Fitting a nanobody to an acidic, aromatic patch

This site mixes chemistries. A tryptophan and a phenylalanine, which favor burial, lie beside acidic side chains and loop backbone, which need polar partners if they give up water. A binder has to accommodate both on one surface.

The target is a ribosomal protein eL8/eL30/eS12/Gadd45 domain-containing protein: MPGNILFALSLCRKAGALVMGFDSVKDSVGKGKAQLVLCAGDLSEGTRRRVGAFCEDWVEVADLPETQFALAQISKKTTGVFAVTDPELAKLCRKNLAAQAANQKEERPCQ

The starting binder is a nanobody of 113 residues: QVQLQESGGGLVQAGGSLRLSCAASGNTLSGRSVGWYRQAPGKEREFVAAILRGDLTFYADSVKGRFTISRDNAKNTVYLQMNSLKPEDTAVYYCASGLRKYWGQGTQVTVSS

A model of the two together, with the target as the first chain:
């Protein structure tokens, strides 16, 4: 299994389990459907704070290294806020994100 | 550690009301999000309602307008007021906190026709 969050998100989209956009994600959280919320790496501080406010310690939020531009390959529009509504696909996303972070650590110069 | 205990379940006729309580010991629910889930026999656990620390409330579509979640920080308790109960609301009701890491043991709600 590739340690790539973009791959995992593409699977979520194909399965109909990816919610995209701030308002749609907030609605999904408020209806108890969102299992994991993901924020683009270049999300504005104000928007990120607003996401935190409706998730708090209730729904997990993961910060992605990918920019909104990179994520547009998945969403087909510029958006920085996503939610995964399937529990098993959310688990896959967490696993791939962790694996991606570990690989990037190995590639980083030690200086 | 947080230990959660539900109470207030029972048998009620359709159209009736019940109030469930979620009380905590060992730690406070103040400043924490708390939610209710339910599980009917042979079905997966489903979300019912949640209250966040800023008193923002969330409801499943199936209960919106009939159920109200609230908190009493002085009593360290979260309540679920359930009105206009239907047989479909029959389930074991659980409260949860801490990114849904801490769960109570559940209270049975049975709604008869």
């Amino acid at each position: 299994m590739p340690g790539n969050i973009l791959f995992a998100l593409s699977l979520c989209r194909k399965a109909g389990a990816l919610v995209m956009g701030f308002d749609s994600v907030k609605d999904s959280v408020g209806k108890g459907k969102a299992q994991l919320v993901l924020c683009a790496g270049d999300l504005s501080e104000g928007t990120r704070r607003r996401v935190g406010a409706f998730c708090e310690d209730w729904v997990e939020v993961a910060d992605l290294p990918e920019t909104q531009f990179a994520l547009a390959q998945i969403s087909k529009k510029t958006t920085g806020v996503f939610a995964v509504t399937d529990p098993e696909l959310a688990k896959l996303c967490r696993k791939n994100l962790a694996a991606q972070a570990a690989n990037q650590k190995e590639e980083r110069p030690c200086q | 550690q947080v230990q959660l205990q539900e109470s207030g379940g029972g048998l009620v006729q359709a159209g009736g009301s019940l109030r469930l309580s979620c009380a905590a010991s060992g730690n406070t629910l103040s400043g924490r999000s708390v939610g209710w889930y339910r599980q009917a026999p042979g079905k997966e656990r489903e979300f019912v309602a949640a209250i966040l620390r800023g008193d923002l409330t969330f409801y499943a579509d199936s209960v919106k307008g009939r159920f109200t979640i609230s908190r009493d920080n002085a009593k360290n308790t979260v309540y679920l007021q359930m009105n206009s109960l239907k047989p479909e609301d029959t389930a074991v009701y659980y409260c949860a906190s801490g990114l849904r890491k801490y769960w109570g043991q559940g209270t049975q709600v049975t709604v008869s026709s």

Numbering runs sequentially along each chain and follows no antibody scheme. All structures and binding outcomes here are computed, and none has been measured. Each trial mutates the best design so far, the incumbent, and is judged against it.

Does A to Y at position 50 make this a better or a worse binder?

Prediction: A far worse binder. The binder's A50, in CDR2, rests against the target's W58, and with tyrosine there the complex cannot be modelled reliably. A likely reason is that the tryptophan leaves room for a methyl group but not for another ring. The starting design remains the incumbent.

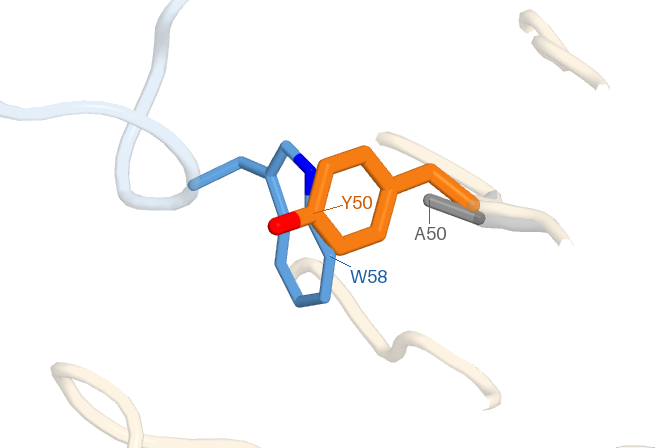
A to Y at position 50, laid onto the earlier pose beside target W58, with the old side chain gray, the new one orange and target residues blue. Throughout, dashed lines are the polar contacts of just the one model drawn; the description keeps to bonds found in a majority of the models.

If L to Y at position 99 is made, does binding suffer?

Prediction: No, binding is expected to improve. This CDR3 residue keeps its backbone hydrogen bond with the backbone of target D57 and still lies against D57 and V59, but it trades contact with target W58 for E60. A ring with a polar tip may suit this acidic stretch better than leucine does. Although binder R53 loses its salt bridge to target E56, the Y99 design becomes the incumbent.

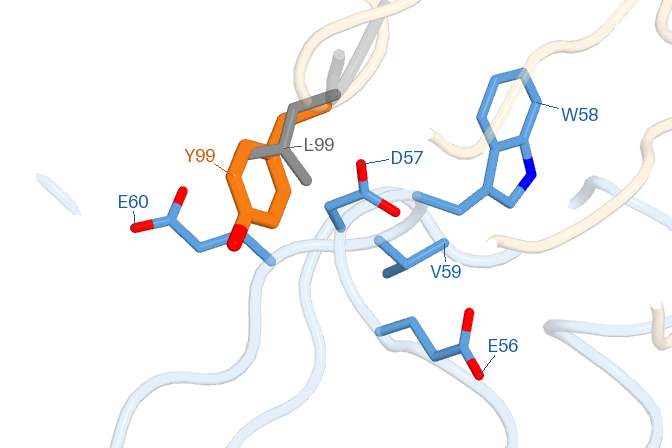
L to Y at position 99, with target residues E56 through E60.

Is S to G at position 33, together with L to F at position 56, favorable or unfavorable for binding?

Prediction: Strongly unfavorable. Binder S33, in CDR1, hydrogen-bonds to target D57 and nestles against W58, whereas glycine only grazes them. In CDR2, L56 leans on target F54, but its replacement finds no lasting partner. Binder L52 and R53 also lose some of their hold on target E56, despite a restored salt bridge. Either mutation could be responsible, and neither is kept.

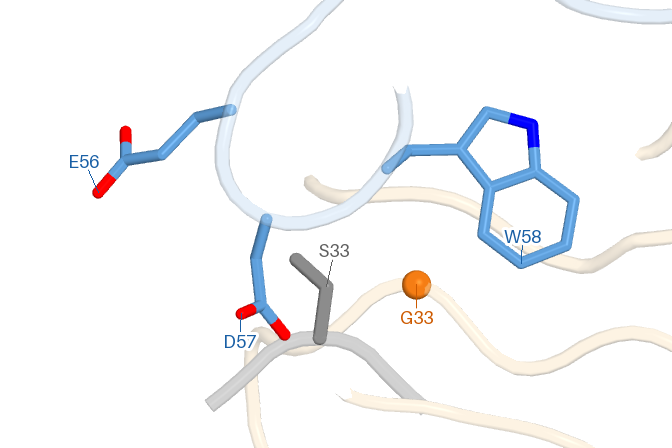
S to G at position 33, with target E56, D57 and W58.

Is the interaction likely to be reinforced by V to F at position 34, G to H at position 54 and Y to I at position 59?

Prediction: Yes, likely reinforced. In CDR2, the binder's glycine 54 can bond to target E56 only through its backbone, while histidine does so with its side chain. Binder positions 34 and 59 just brush target W58 and G30, respectively, before and after. Binder R53 regains its salt bridge to E56, and A96 now meets W58. The histidine is a plausible contributor, but the credit cannot be divided. All three mutations pass into the new incumbent.

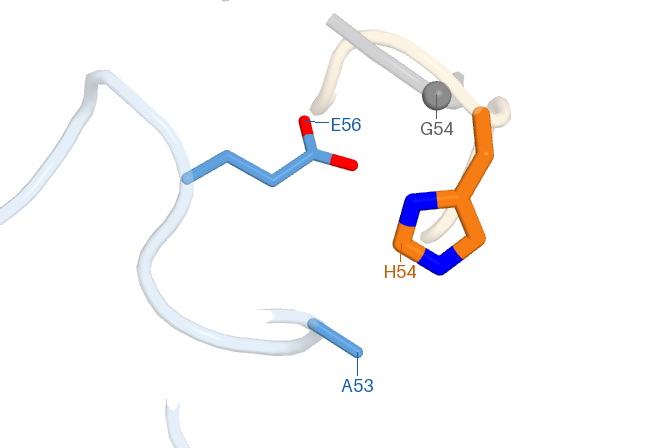
G to H at position 54, with target A53 and E56.

Is R to G at position 32, with Y to L at position 99, a neutral change?

Prediction: No, it is modelled as detrimental. Binder position 32, in CDR1, hardly reaches target D57 in either form, and leucine 99 keeps the tyrosine's partners, so the local contacts explain little. Elsewhere, binder R53 lets go of target E56 and A96 leaves W58, while F47 and F58 move against W58. The result agrees with the earlier preference for Y99, though two things change at once. The incumbent stays.

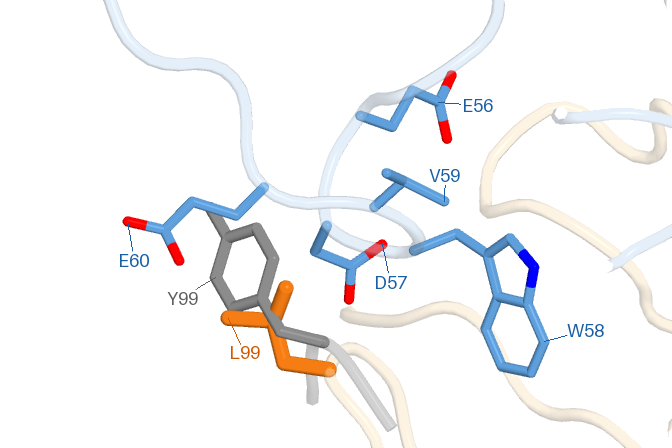
Y to L at position 99, with target residues E56 through E60.

Would the binder bind better or worse after L to S at position 29, H to L at position 54 and Y to P at position 99?

Prediction: Much worse, apparently. Proline has no backbone NH to donate, and at binder position 99 the backbone bond with target D57 disappears, along with most of the packing. Leucine 54 bonds to target E56 through its backbone alone, and position 29 stays clear of the target. Proline is the chemical suspect, though it is not tested alone. All three are discarded.

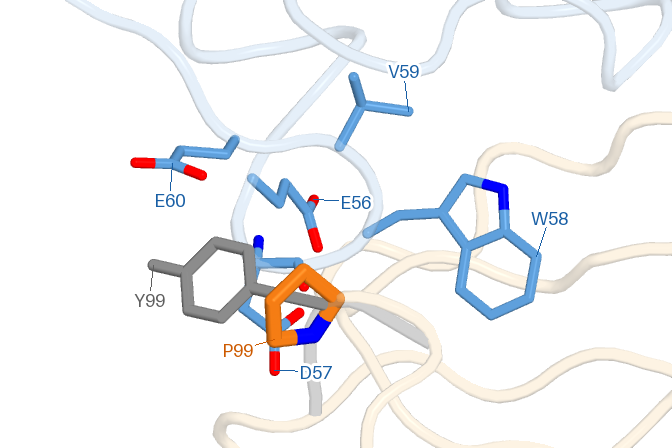
Y to P at position 99, with target residues E56 through E60.

Do R to G at position 32 and D to N at position 55 make a better or a worse binder?

Prediction: Neither; computed binding stays comparable. Binder position 32 remains marginal to target D57, and position 55, in CDR2, has no consistent partner. Binder R53 loses its salt bridge to target E56 at no evident cost. Since G32 is tolerated here, its earlier setback alongside L99 more probably comes from the leucine. The incumbent is retained.

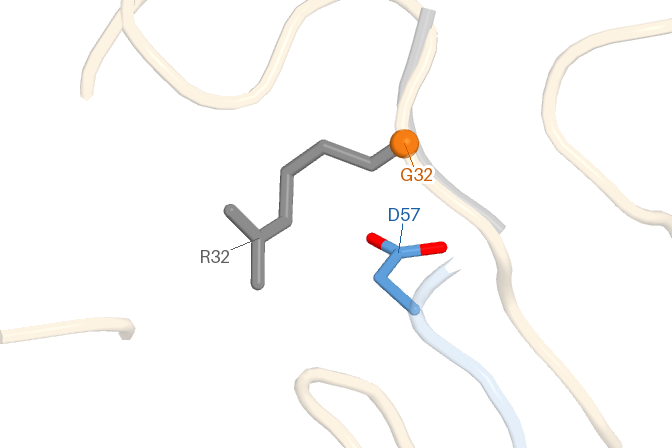
R to G at position 32, with target D57.

If R to K at position 32, S to Y at position 33 and L to F at position 56 are made, does binding suffer?

Prediction: Yes, predicted binding suffers badly. No dependable bound arrangement emerges. Lysine preserves the charge at a peripheral position, but tyrosine puts a large ring where binder S33 bonds to target E56 and D57, and phenylalanine enlarges the side chain facing target F54. Crowding is a reasonable guess, and the set is dropped.

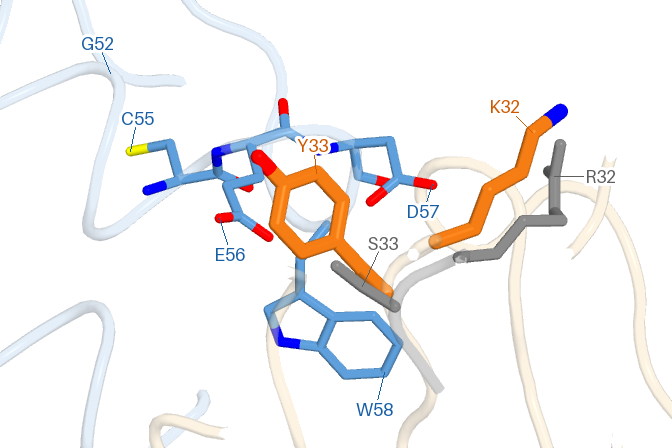
S to Y at position 33 and R to K at position 32, laid onto the earlier pose near target E56, D57 and W58.

Is the combination of S to N at position 33, H to Y at position 54 and Y to H at position 99 favorable or unfavorable?

Prediction: Very unfavorable in the model, which cannot place the binder with confidence. All three original residues hydrogen-bond to target E56 or D57. Their replacements can form hydrogen bonds too, which suggests that size and geometry matter as well as polarity. No single culprit can be named, and the incumbent holds.

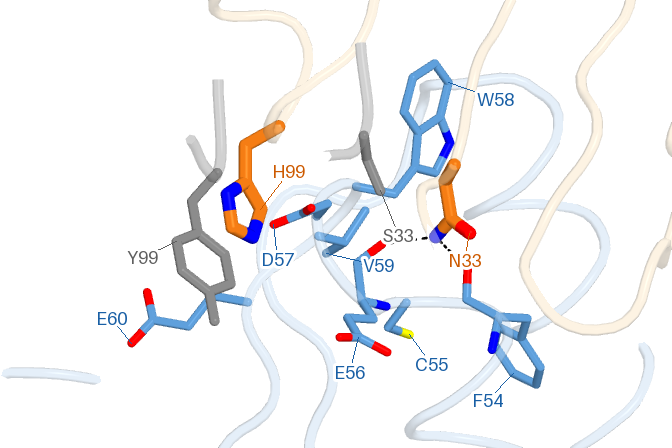
Y to H at position 99 and S to N at position 33, with target residues F54 through E60.

Is the interaction likely to be reinforced by S to G at position 33 alone?

Prediction: No, likely undermined, and severely. Without the serine, this binder position loses its hydrogen bonds to target E56 and D57 and its close fit against W58. Binder R100 and A96 also slip off W58, and new contacts from Y99 do not compensate. This isolates S33 as important, probably because its hydroxyl satisfies the acidic groups. The serine stays.

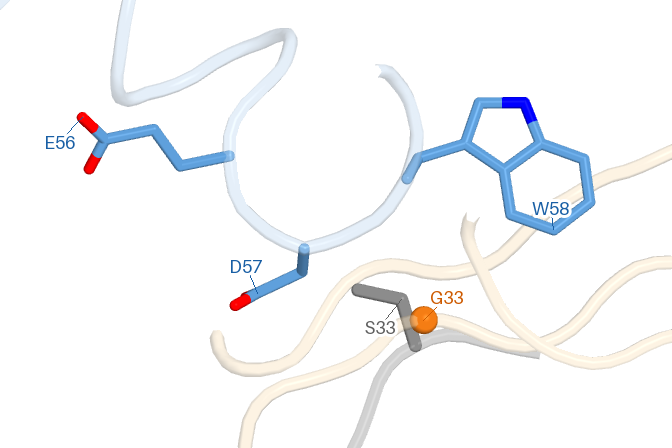
S to G at position 33, with target E56, D57 and W58.

Is R to H at position 32, with F to N at position 34, neutral for binding?

Prediction: No, it is expected to be detrimental, even though the binder's new H32 hydrogen-bonds to target D57. Binder position 34 only skims target W58 either way, but A96 loses touch with that tryptophan. Residue 34 usually points into a nanobody's core, so a polar replacement may unsettle CDR1, though the contacts do not establish this. Neither mutation is kept.

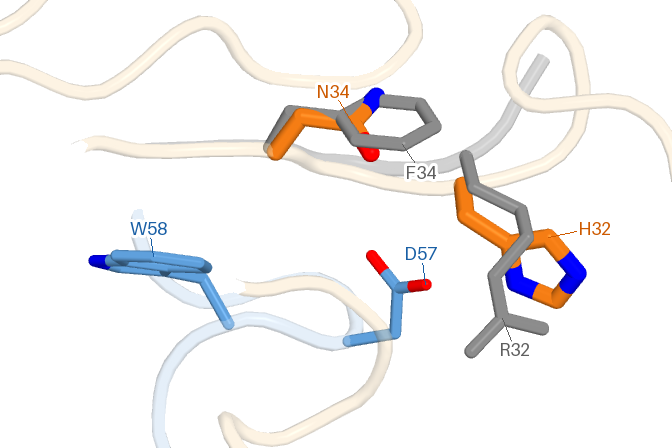
R to H at position 32 and F to N at position 34, with target D57 and W58.

Would the binder bind better or worse after G to I at position 35, F to L at position 58 and Y to N at position 99?

Prediction: Far worse, with no trustworthy model of the complex. Isoleucine adds bulk at the end of CDR1, close to target W58. The other mutations remove the binder rings that cover target V29 and G30 (F58, in CDR2) and target V59 and E60 (Y99). Crowding and lost packing are both plausible, and the incumbent stands.

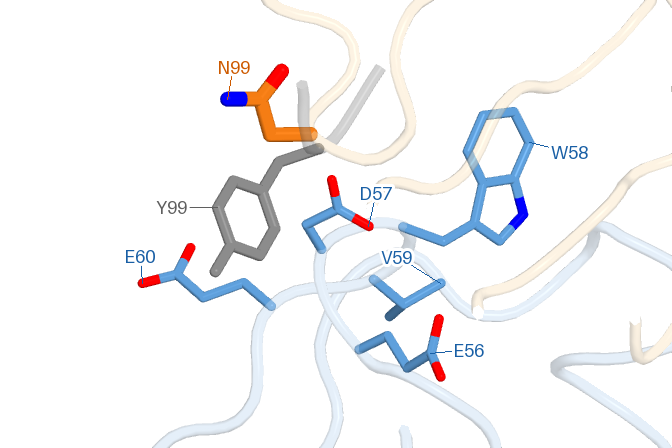
Y to N at position 99, laid onto the earlier pose with target residues E56 through E60.

Do R to E at position 32 and F to E at position 34 make a better or a worse binder?

Prediction: A far worse binder, whose computed placement is uncertain. Neither binder position has much direct contact to lose. However, the glutamates bring negative charge near target D57, and E34 may bury a charge in the nanobody itself. The pair is rejected.

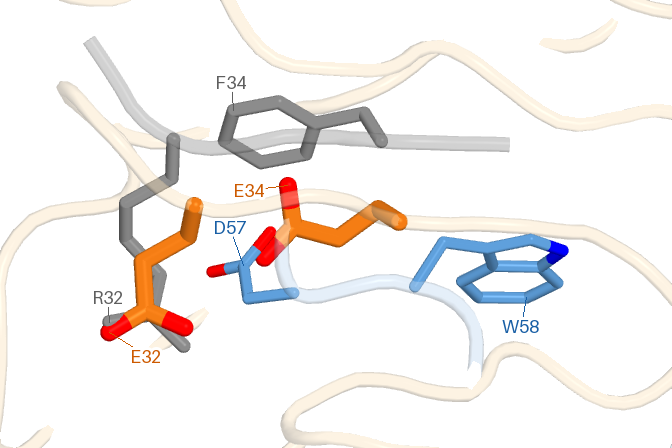
R to E at position 32 and F to E at position 34, with target D57 and W58.

If G to M at position 35 and A to K at position 50 are made, does binding suffer?

Prediction: Yes, heavily, and no convincing complex is predicted. Both mutations put long side chains where tiny binder residues border target W58. Together with the earlier tyrosine at position 50, this suggests that the tryptophan needs that space. G35 and A50 remain.

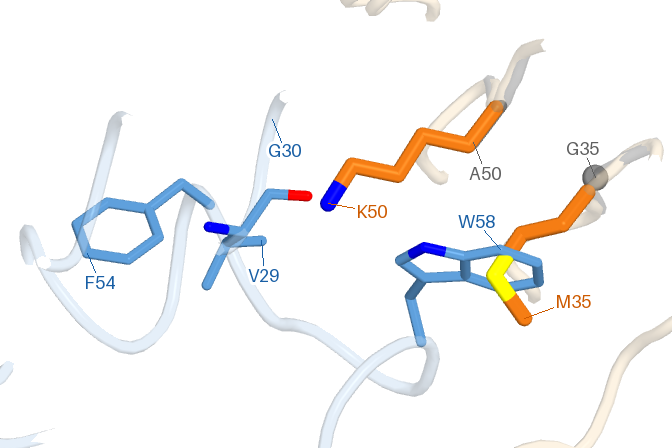
A to K at position 50 and G to M at position 35, laid onto the earlier pose with target F54 and W58.

Is S to L at position 33 favorable or unfavorable?

Prediction: Strongly unfavorable; this mutation alone leaves the modelled binder without a reliable position. Leucine is bulkier than serine and offers target E56 and D57 no side-chain hydrogen bond. With glycine also faring poorly, the spot seems to need a small polar group. The incumbent is unchanged.

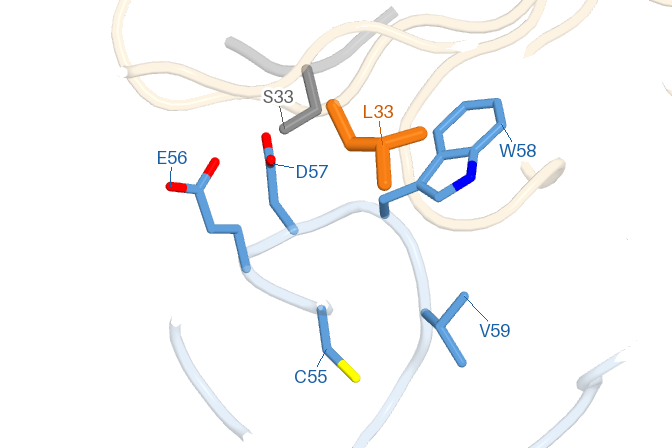
S to L at position 33, laid onto the earlier pose with target residues C55 through V59.

Is the interaction likely to be reinforced by H to N at position 54 and R to Q at position 100?

Prediction: Yes, likely reinforced. The binder's N54 bonds to target E56 through both side chain and backbone, and also reaches the backbone of target A53. In CDR3, Q100 gives up arginine's bond to the backbone of target A34 but keeps its packing and hydrogen bond with W58. Binder R53 adds a salt bridge to target D57, Y99 bonds to the E56 backbone, and F58 meets target F54. The compact amide at 54 may fit this network better, though the mutations are not separated. Both enter the new incumbent.

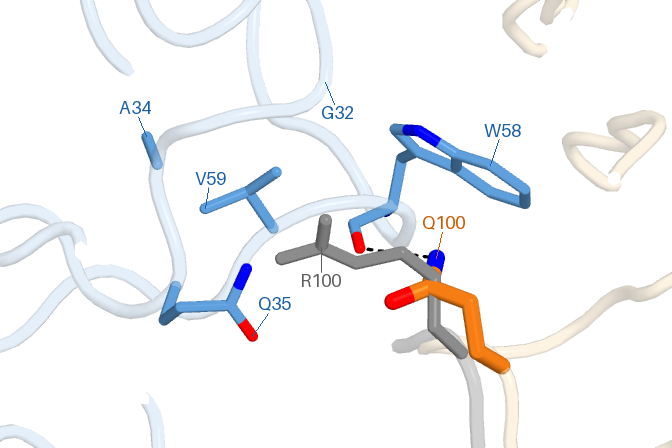
R to Q at position 100, with target A34, W58 and V59.

Is S to I at position 33, with L to Y at position 52, a neutral change?

Prediction: No, it is computed to be highly detrimental. The binder's I33 touches target E56 and W58 but makes none of serine's hydrogen bonds. In CDR2, Y52 gains a bond to the backbone of target F54 and contact with G30, yet abandons E56 and W58. Binder A50 also leaves W58, and R53 loses its bridge to D57. The new contacts apparently cannot repay these losses, and the incumbent stays.

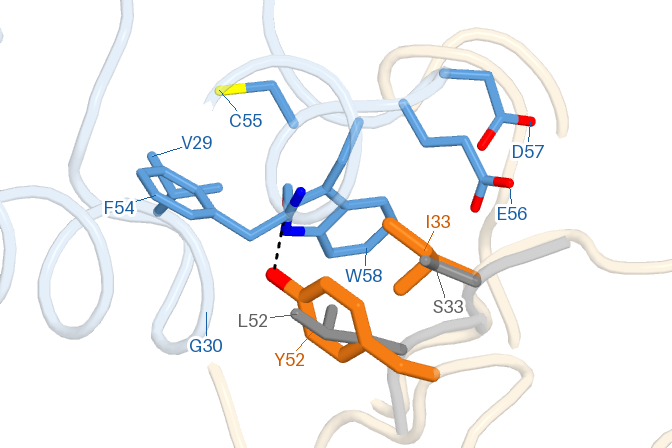
L to Y at position 52 and S to I at position 33, with the old binder laid onto the new pose near target F54, E56, D57 and W58.

The best design overall carries F34, N54, I59, Y99 and Q100. It is predicted to bind far better than the starting design, with a confidently modelled interface: QVQLQESGGGLVQAGGSLRLSCAASGNTLSGRSFGWYRQAPGKEREFVAAILRNDLTFIADSVKGRFTISRDNAKNTVYLQMNSLKPEDTAVYYCASGYQKYWGQGTQVTVSS

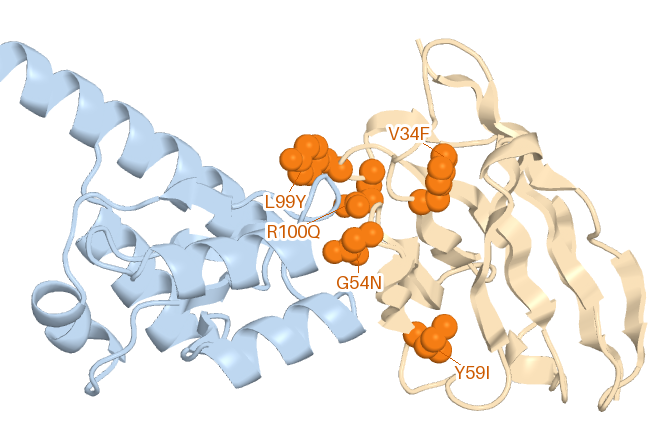
The whole final complex, with the target pale blue, the binder pale orange and side chains that differ from the start as orange spheres.

What does this target want from a binder? The predictions favor polar partners for its E56 and D57: a small hydroxyl at binder position 33, supported by R53 and an amide at 54. They favor tyrosine at 99, with its backbone free to pair with D57. Target W58 sits among binder Y37, A50, L52, Y99 and Q100, with G35 apparently leaving it room. Binder L52, L56 and F58 supply nonpolar cover for target F54, while framework F47 and D61 meet target K31.

The predictions argue most directly against replacing S33 or enlarging A50. Combined mutations also warn, less certainly, against bulk at 35, 52 or 56, polar or charged residues at 34, and proline at 99. Positions 32 and 55 look more forgiving, although glutamate at 32 remains suspect.